# Mutating a minibinder against an S23 ribosomal protein

The target was an S23 ribosomal protein from unclassified Bacillota.

Target sequence: MNEFLIVKNMKQFIMSLDNIIINYPRKEHVIKDRLFNDSLDILYLIYEANYSKNKRNIQVKILSKISMLDFYLERSLKNKYISEKECLKKSNQLLTITKMVHGWIKSDKSKL

Starting binder: MDDAEQIAARYFPRLLAFVERLLREPGSDDSEEALRLYREVADFRRAVEAGDGEPYYRREDDD

A model of the two together, with the target as the first chain:
């Protein structure tokens, strides 16, 4: 089954998190859990929106959660848990997903 | 004004500030990637301001 392109990109982001969260200190388990679980939540919301007739509220929630991931990445960079190269790669992945969600919203002709 | 456009516009200033900082640092190994990301953010900002979302949404497009 061909995957929805937003799903494909979100799965790639989630899988690439394994490579960077291994370097977080054990006492930073809260930021690790939030980064990983919020990413899984976004994937779930993408599926939920895809099956919904009225998907606008879900799509906006996806954008809000992406903004939170961006904040977690920025904090991780400031604390030196991730490199600038890793942060740049993750930021590019989130931008790609943000672009796709924005286009998904604009393609919806049933604006309320 | 579209609520989704308002949320997307809020995302741009933080991403732009990050990329601009990377481009100002001498000897950055990631300058090519940072420049590419800067261009993509700028292009996306123009699309959002114009209300144009169609170039970024492709259900079946893998390229």
């Amino acid at each position: 089954m061909n995957e929805f392109l937003i799903v494909k990109n979100m799965k790639q982001f989630i899988m690439s998190l394994d490579n960077i969260i291994i370097n977080y200190p054990r006492k930073e388990h809260v930021i690790k859990d939030r980064l990983f679980n919020d990413s899984l939540d976004i994937l779930y919301l993408i599926y939920e929106a895809n099956y919904s007739k009225n998907k606008r509220n879900i799509q906006v929630k996806i954008l809000s959660k992406i903004s939170m991931l961006d904040f977690y990445l920025e904090r991780s960079l400031k604390n030196k848990y991730i490199s600038e190269k890793e942060c740049l790669k993750k930021s590019n992945q989130l931008l790609t997903i943000t672009k796709m969600v924005h286009g998904w919203i604009k393609s919806d002709k049933s604006k309320l | 004004m579209d609520d989704a456009e308002q949320i997307a516009a809020r995302y741009f200033p933080r991403l732009l500030a990050f990329v601009e900082r990377l481009l100002r640092e001498p000897g950055s190994d990631d300058s090519e990637e940072a420049l590419r990301l800067y261009r993509e953010v700028a292009d996306f900002r123009r699309a959002v301001e114009a209300g144009d979302g169609e170039p970024y949404y492709r259900r079946e497009d893998d390229d």

All structures and binding changes here were predicted computationally, and none was measured in the lab.

## 1. Glu33 to Gln

Binder Glu33, in helix 2, had no assignable contacts because the starting design lacked a reliable pose. After the mutation, predicted affinity was about level with the start. The pose remained uncertain, and Glu stayed.

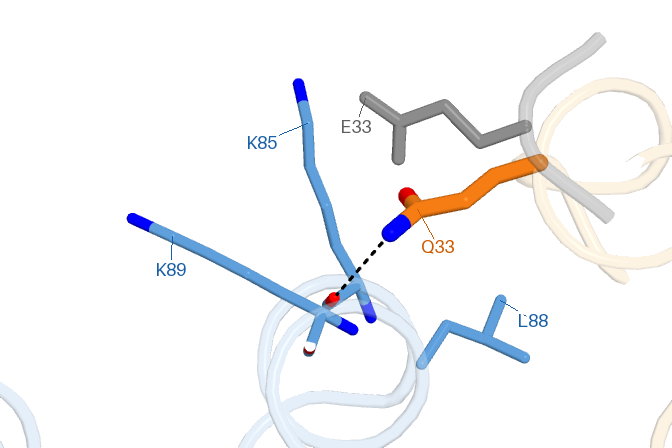
Glu33 to Gln near target Lys85, Leu88 and Lys89, with the old side chain gray, the new one orange and target residues blue. The close-ups each come from a single predicted structure, whose polar contacts are dashed; the text follows the consensus of the predictions, so the two can differ.

## 2. Asp2 to Tyr

Binder Asp2, in the N-terminal loop, had no known partner. Once Tyr was introduced, the modelled interaction weakened. No trustworthy pose emerged to explain why.

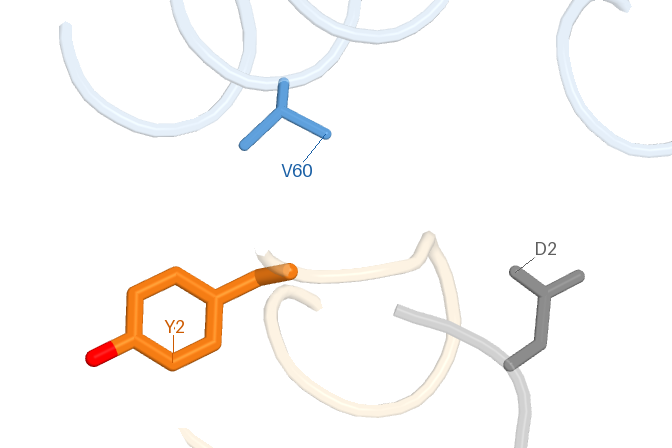
Asp2 to Tyr near target Val60, with the old binder overlaid on the new pose.

## 3. Phe18 to Tyr

Binder Phe18 sat in helix 1, its contacts unresolved. With the added hydroxyl, predicted binding was disfavoured. The docking was still too uncertain to suggest a cause.

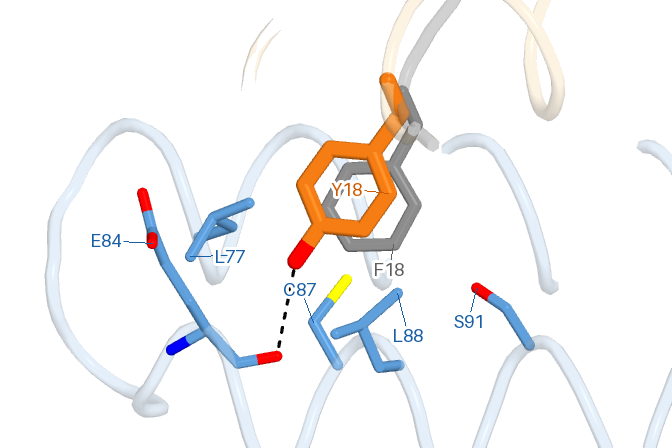
Phe18 to Tyr near target Leu77, Glu84, Cys87, Leu88 and Ser91.

## 4. Glu40 to Phe

Binder Glu40, in helix 2, also had no established contacts. Swapping its charge for an aromatic ring reduced predicted binding, again without a dependable pose.

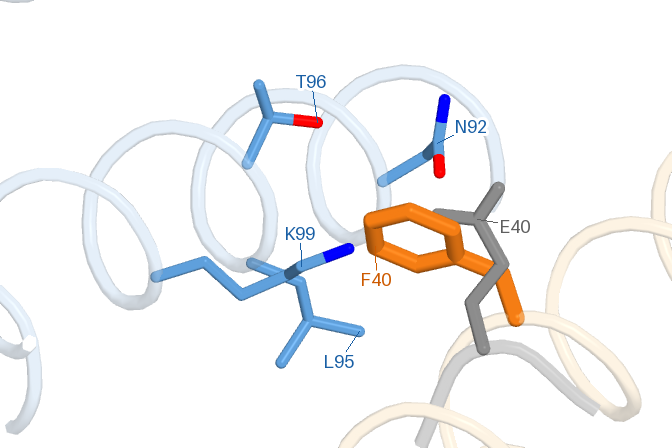
Glu40 to Phe near target Asn92, Leu95, Thr96 and Lys99.

## 5. Leu22 to Tyr

Binder Leu22, in helix 1, could not be placed against the target. With Tyr, the binder was expected to bind less tightly. Its placement stayed unclear.

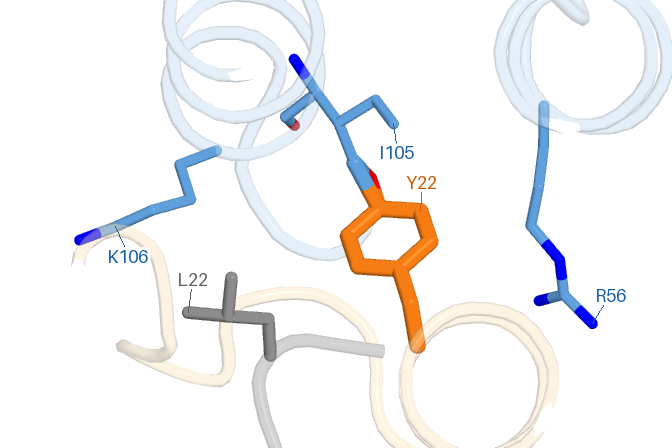
Leu22 to Tyr near target Arg56, Ile105 and Lys106, with the old binder overlaid on the new pose.

## 6. Ala4 to Glu, Tyr11 to Ser, Phe18 to Met, Asp52 to Glu

Binder Ala4, Tyr11 and Phe18 lay in helix 1 and Asp52 in a loop, all without defined partners. The computed verdict was unfavourable. Losing aromatic surface may have hurt, but the pose was unreliable and no mutation could be singled out. The starting design remained the best so far.

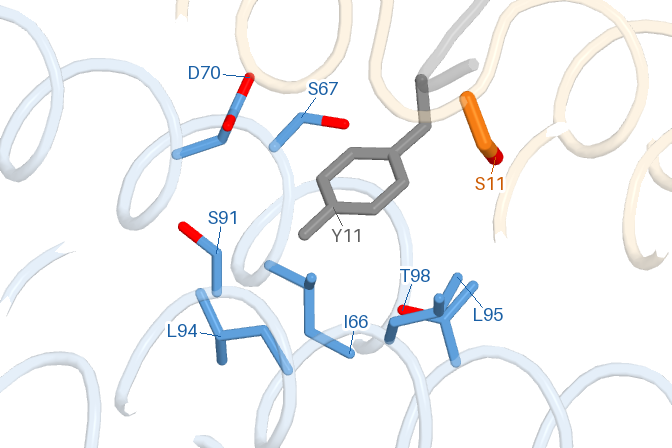
Tyr11 to Ser near target Ser67, Asp70, Leu94, Leu95 and Thr98.

## 7. Val19 to Leu, Glu25 to Arg, Asp30 to Asn, Glu33 to Gln

Binder Val19 was in helix 1, Glu25 and Asp30 in the following loop, and Glu33 in helix 2, none with known contacts. After these mutations, the binder gained predicted affinity, and all four were kept.

A credible pose appeared. Asn30 hydrogen-bonded to target Glu84 and packed against Glu84, Lys85 and Leu88. Gln33 rested on target Leu88, Leu19 grazed it, and Arg25 had no steady partner. Removing negative charge near target Glu84 plausibly eased repulsion. The credit belonged to the group, though Gln33 alone had done little.

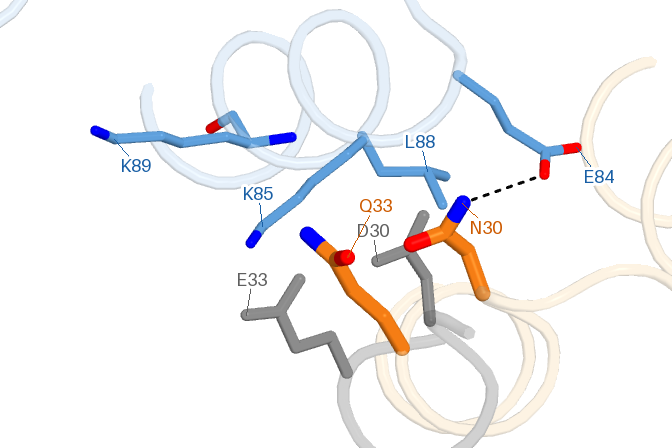
Asp30 to Asn and Glu33 to Gln near target Glu84, Lys85, Leu88 and Lys89.

## 8. Asp2 to Ser

Binder Asp2 now brushed target Lys109. Once Ser replaced it, the modelled interaction weakened and the pose became unreliable again. Since Tyr had also lost ground here, the negative charge probably mattered, and Asp stayed.

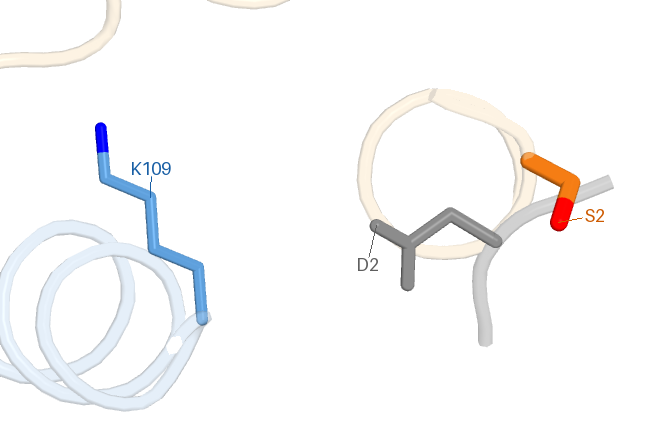
Asp2 to Ser near target Lys109.

## 9. Gly53 to Thr

Binder Gly53, in the loop after helix 2, made only glancing contact with target Lys106. With Thr, predicted binding was strongly favoured, and this became the best design so far.

Thr53 packed against target His102 and hydrogen-bonded to its backbone. Elsewhere, binder Asp2 gained a salt bridge to target Arg56, binder Ile7 met target Ser64, and binder Glu54 met target Lys106. Thr is less flexible than Gly and offers both a methyl and a hydroxyl, so it may have anchored the loop and helped seat the whole binder.

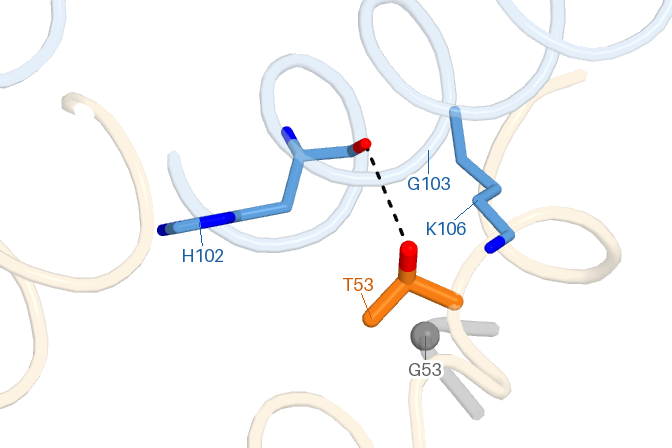
Gly53 to Thr near target His102, Gly103 and Lys106.

## 10. Glu32 to Pro

Binder Glu32, early in helix 2, had no persistent target contact. The mutation did essentially nothing to predicted binding and was not kept. Pro made no steady contact either, and gains and losses elsewhere apparently cancelled. Helix starts often tolerate proline.

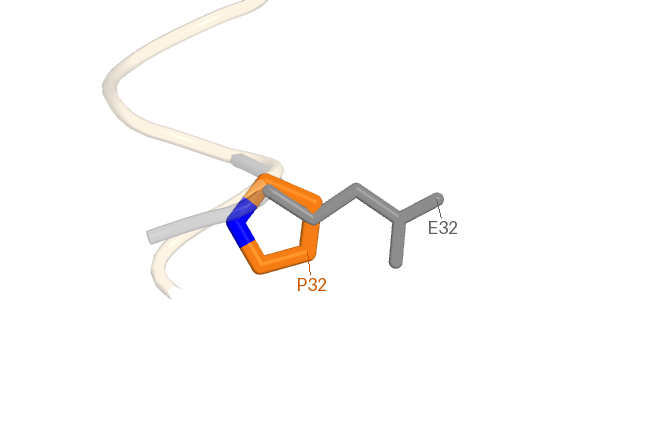
Glu32 to Pro, with no target residue close enough to draw.

## 11. Ala8 to Thr

Binder Ala8, in helix 1, lightly touched target His102. With Thr, the binder was expected to bind much less tightly, so Ala stayed.

Thr8 packed on and hydrogen-bonded to target His102, and binder Arg14 reached target Phe71. However, binder Thr53 lost its hydrogen bond to the His102 backbone, binder Tyr11 lost its bond to target Asp70, and binder Glu54 left target Lys106. The branched side chain probably crowded a tight spot, so its new hydrogen bond came at the expense of existing ones.

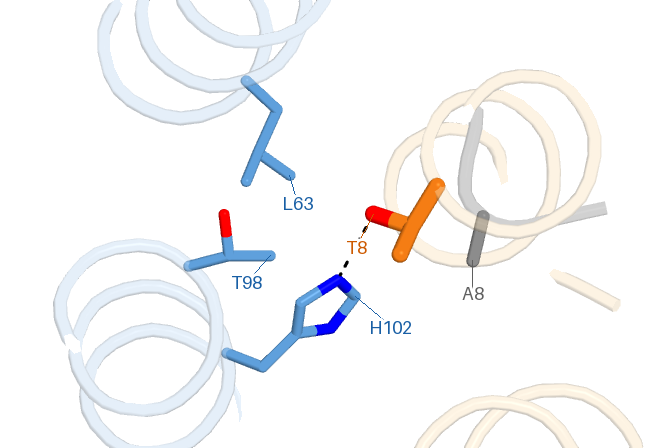
Ala8 to Thr near target Leu63, Thr98 and His102.

## 12. Arg59 to Gln

Binder Arg59, in the C-terminal loop, lay against target Phe4 and hydrogen-bonded to target Asn50. The computed verdict on Gln was unfavourable, and Arg stayed. Gln only skimmed target Asn2 and Leu5, while binder Glu60 left target Glu3. Arg's length and flat guanidinium group probably let it pack and donate a hydrogen bond at once.

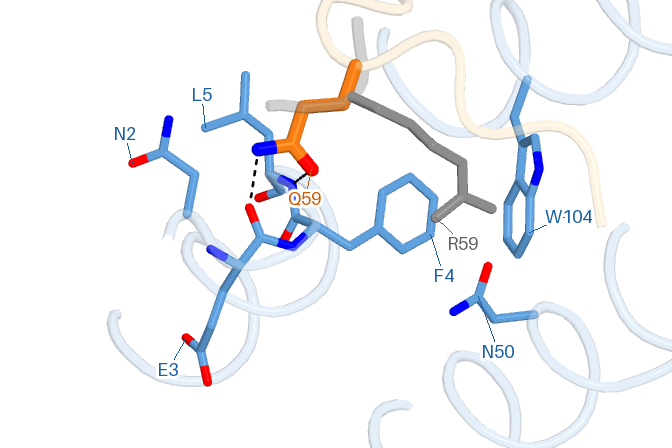
Arg59 to Gln near target Asn2, Phe4, Leu5 and Asn50.

## 13. Glu54 to Asp

Binder Glu54, in the same loop, packed against target Lys106 and Ser107 and hydrogen-bonded to Ser110. After shortening to Asp, the binder lost predicted affinity, so Glu stayed. Of those partners, Asp retained only Lys106. The charge was unchanged, which suggested that reach mattered.

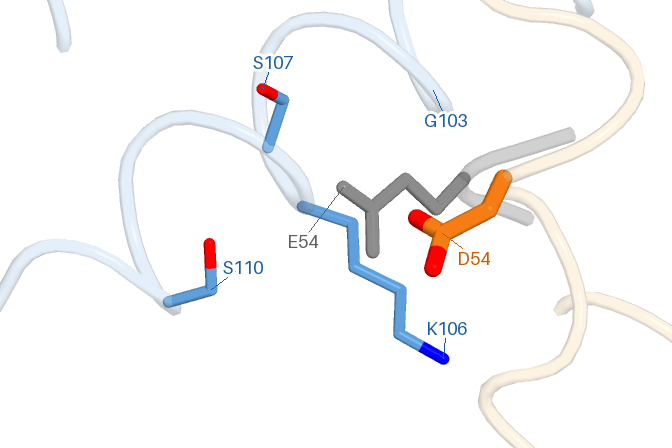
Glu54 to Asp near target Lys106, Ser107 and Ser110.

## 14. Leu22 to Phe, Gln33 to Asn, Leu37 to Arg, Arg59 to Tyr

Binder Leu22 touched target Glu84 and Leu88, and binder Gln33 also touched Leu88. In helix 2, binder Leu37 covered target Ser91, Asn92 and Leu95, while binder Arg59 engaged target Phe4 and Asn50. Once these mutations were introduced, the modelled interaction weakened sharply, and all were discarded.

Phe22 added target Leu77, but Asn33 lost its hold. Arg37 hydrogen-bonded to target Asn92 while abandoning Ser91 and Leu95, and Tyr59 kept target Phe4 without Asn50. Binder Ser28 and Asn30 also lost their hydrogen bonds to target Glu84. Poorer hydrophobic packing and lost polar anchors probably both contributed, although no single mutation could be blamed.

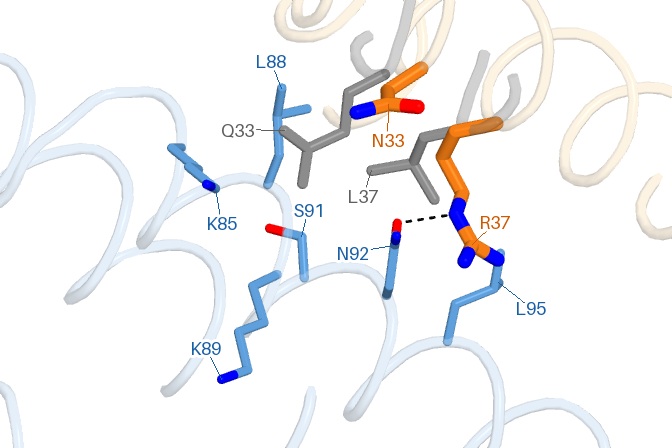
Leu37 to Arg and Gln33 to Asn near target Leu88, Ser91, Asn92 and Leu95.

## 15. Arg25 to Gln

Binder Arg25, between the helices, by now formed a salt bridge with target Glu84. With Gln, predicted binding was largely unaffected, and Arg stayed. Gln only brushed Glu84, while binder Leu22 picked up target Leu77. The bridge may have been worth little, as is common for exposed ones, or the new packing may have compensated.

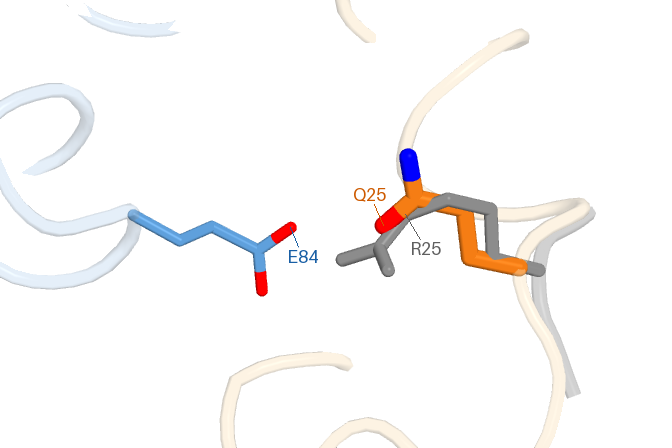
Arg25 to Gln near target Glu84.

## 16. Phe12 to Tyr

Binder Phe12, in helix 1, made marginal contact with target Leu95 and Thr98. Tyr reduced predicted binding and was dropped. It grazed only Thr98, and binder Tyr11 lost its hydrogen bond to target Asp70, while binder Phe44 gained target Thr98. The extra bulk or polarity may have fitted poorly here.

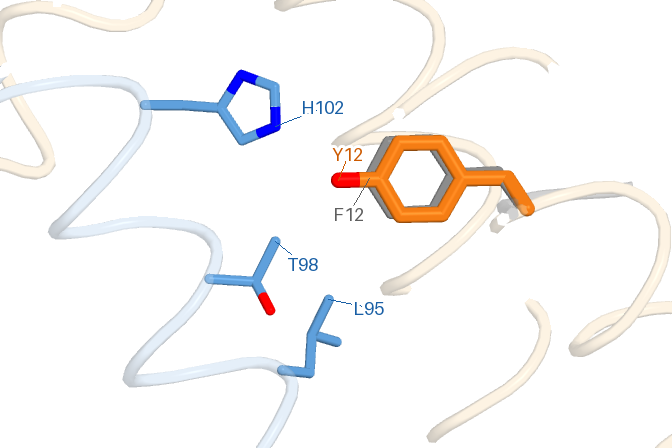
Phe12 to Tyr near target Leu95, Thr98 and His102.

## 17. Phe12 to Leu

This candidate again replaced binder Phe12, with its light touch on target Leu95 and Thr98. With Leu, the binder was expected to bind more tightly, and the mutation was kept.

Leu12 itself just brushed target Leu95, but binder Tyr11, Arg14 and Leu22 gained packing on target Thr98, Phe71 and Leu77, respectively. Binder Val48 left target His102. The Tyr11 hydrogen bond to target Asp70 vanished here too, so its loss alone could not explain the previous candidate. A smaller nonpolar side chain probably let helix 1 settle better.

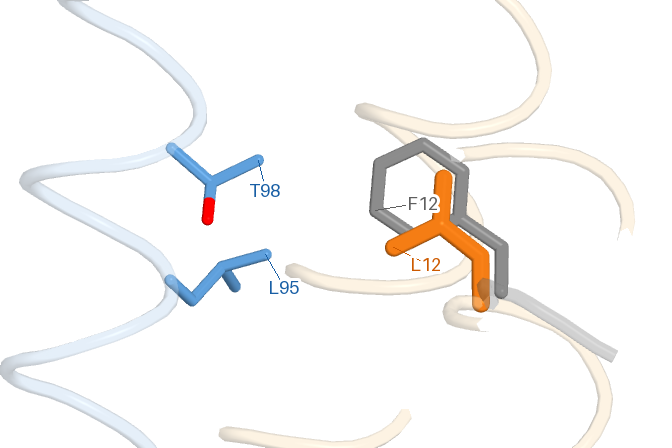
Phe12 to Leu near target Leu95 and Thr98.

## The best design and what the target wants

Candidate 17 was best overall, with a confidently modelled interface and far better predicted binding than the start. It carried Leu12, Leu19, Arg25, Asn30, Gln33 and Thr53.

Final binder: MDDAEQIAARYLPRLLAFLERLLRRPGSDNSEQALRLYREVADFRRAVEAGDTEPYYRREDDD

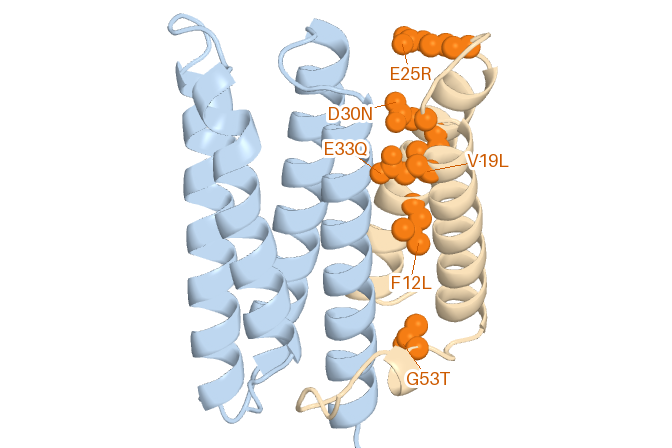
The final complex, with the target pale blue, the binder pale orange and side chains that differ from the start as orange spheres.

The predictions favoured a largely hydrophobic helical face. Binder Ile7 packed on target Val60 and Leu63, Tyr11 on target Ser67 and Thr98, and Phe18 and Leu22 on target Leu77. From helix 2, binder Ala34, Leu37, Val41 and Phe44 covered the target helix from Leu88 to His102. Several of these positions were never mutated, so their importance was inferred from the model.

Polar partners surrounded that face. Binder Asp2 and Asp3 paired with target Arg56, and binder Arg14 with target Glu74. Around target Glu84, the predictions favoured neutral hydrogen-bond donors such as binder Ser28 and Asn30, with either Arg or Gln at binder position 25.

In the binder's tail, they favoured Thr53 against target His102, the reach of Glu54 toward target Lys106 and Ser107, and Arg59 spanning target Phe4 and Asn50. Binder Tyr57 added aromatic packing on target Phe4, Ile6 and Trp104.

They also favoured a small Ala at binder position 8 and a modest aliphatic residue at 12. The changes to avoid were extra bulk at either site, loss of the acid at 2, shorter side chains at 54 or 59, and probably acids near target Glu84.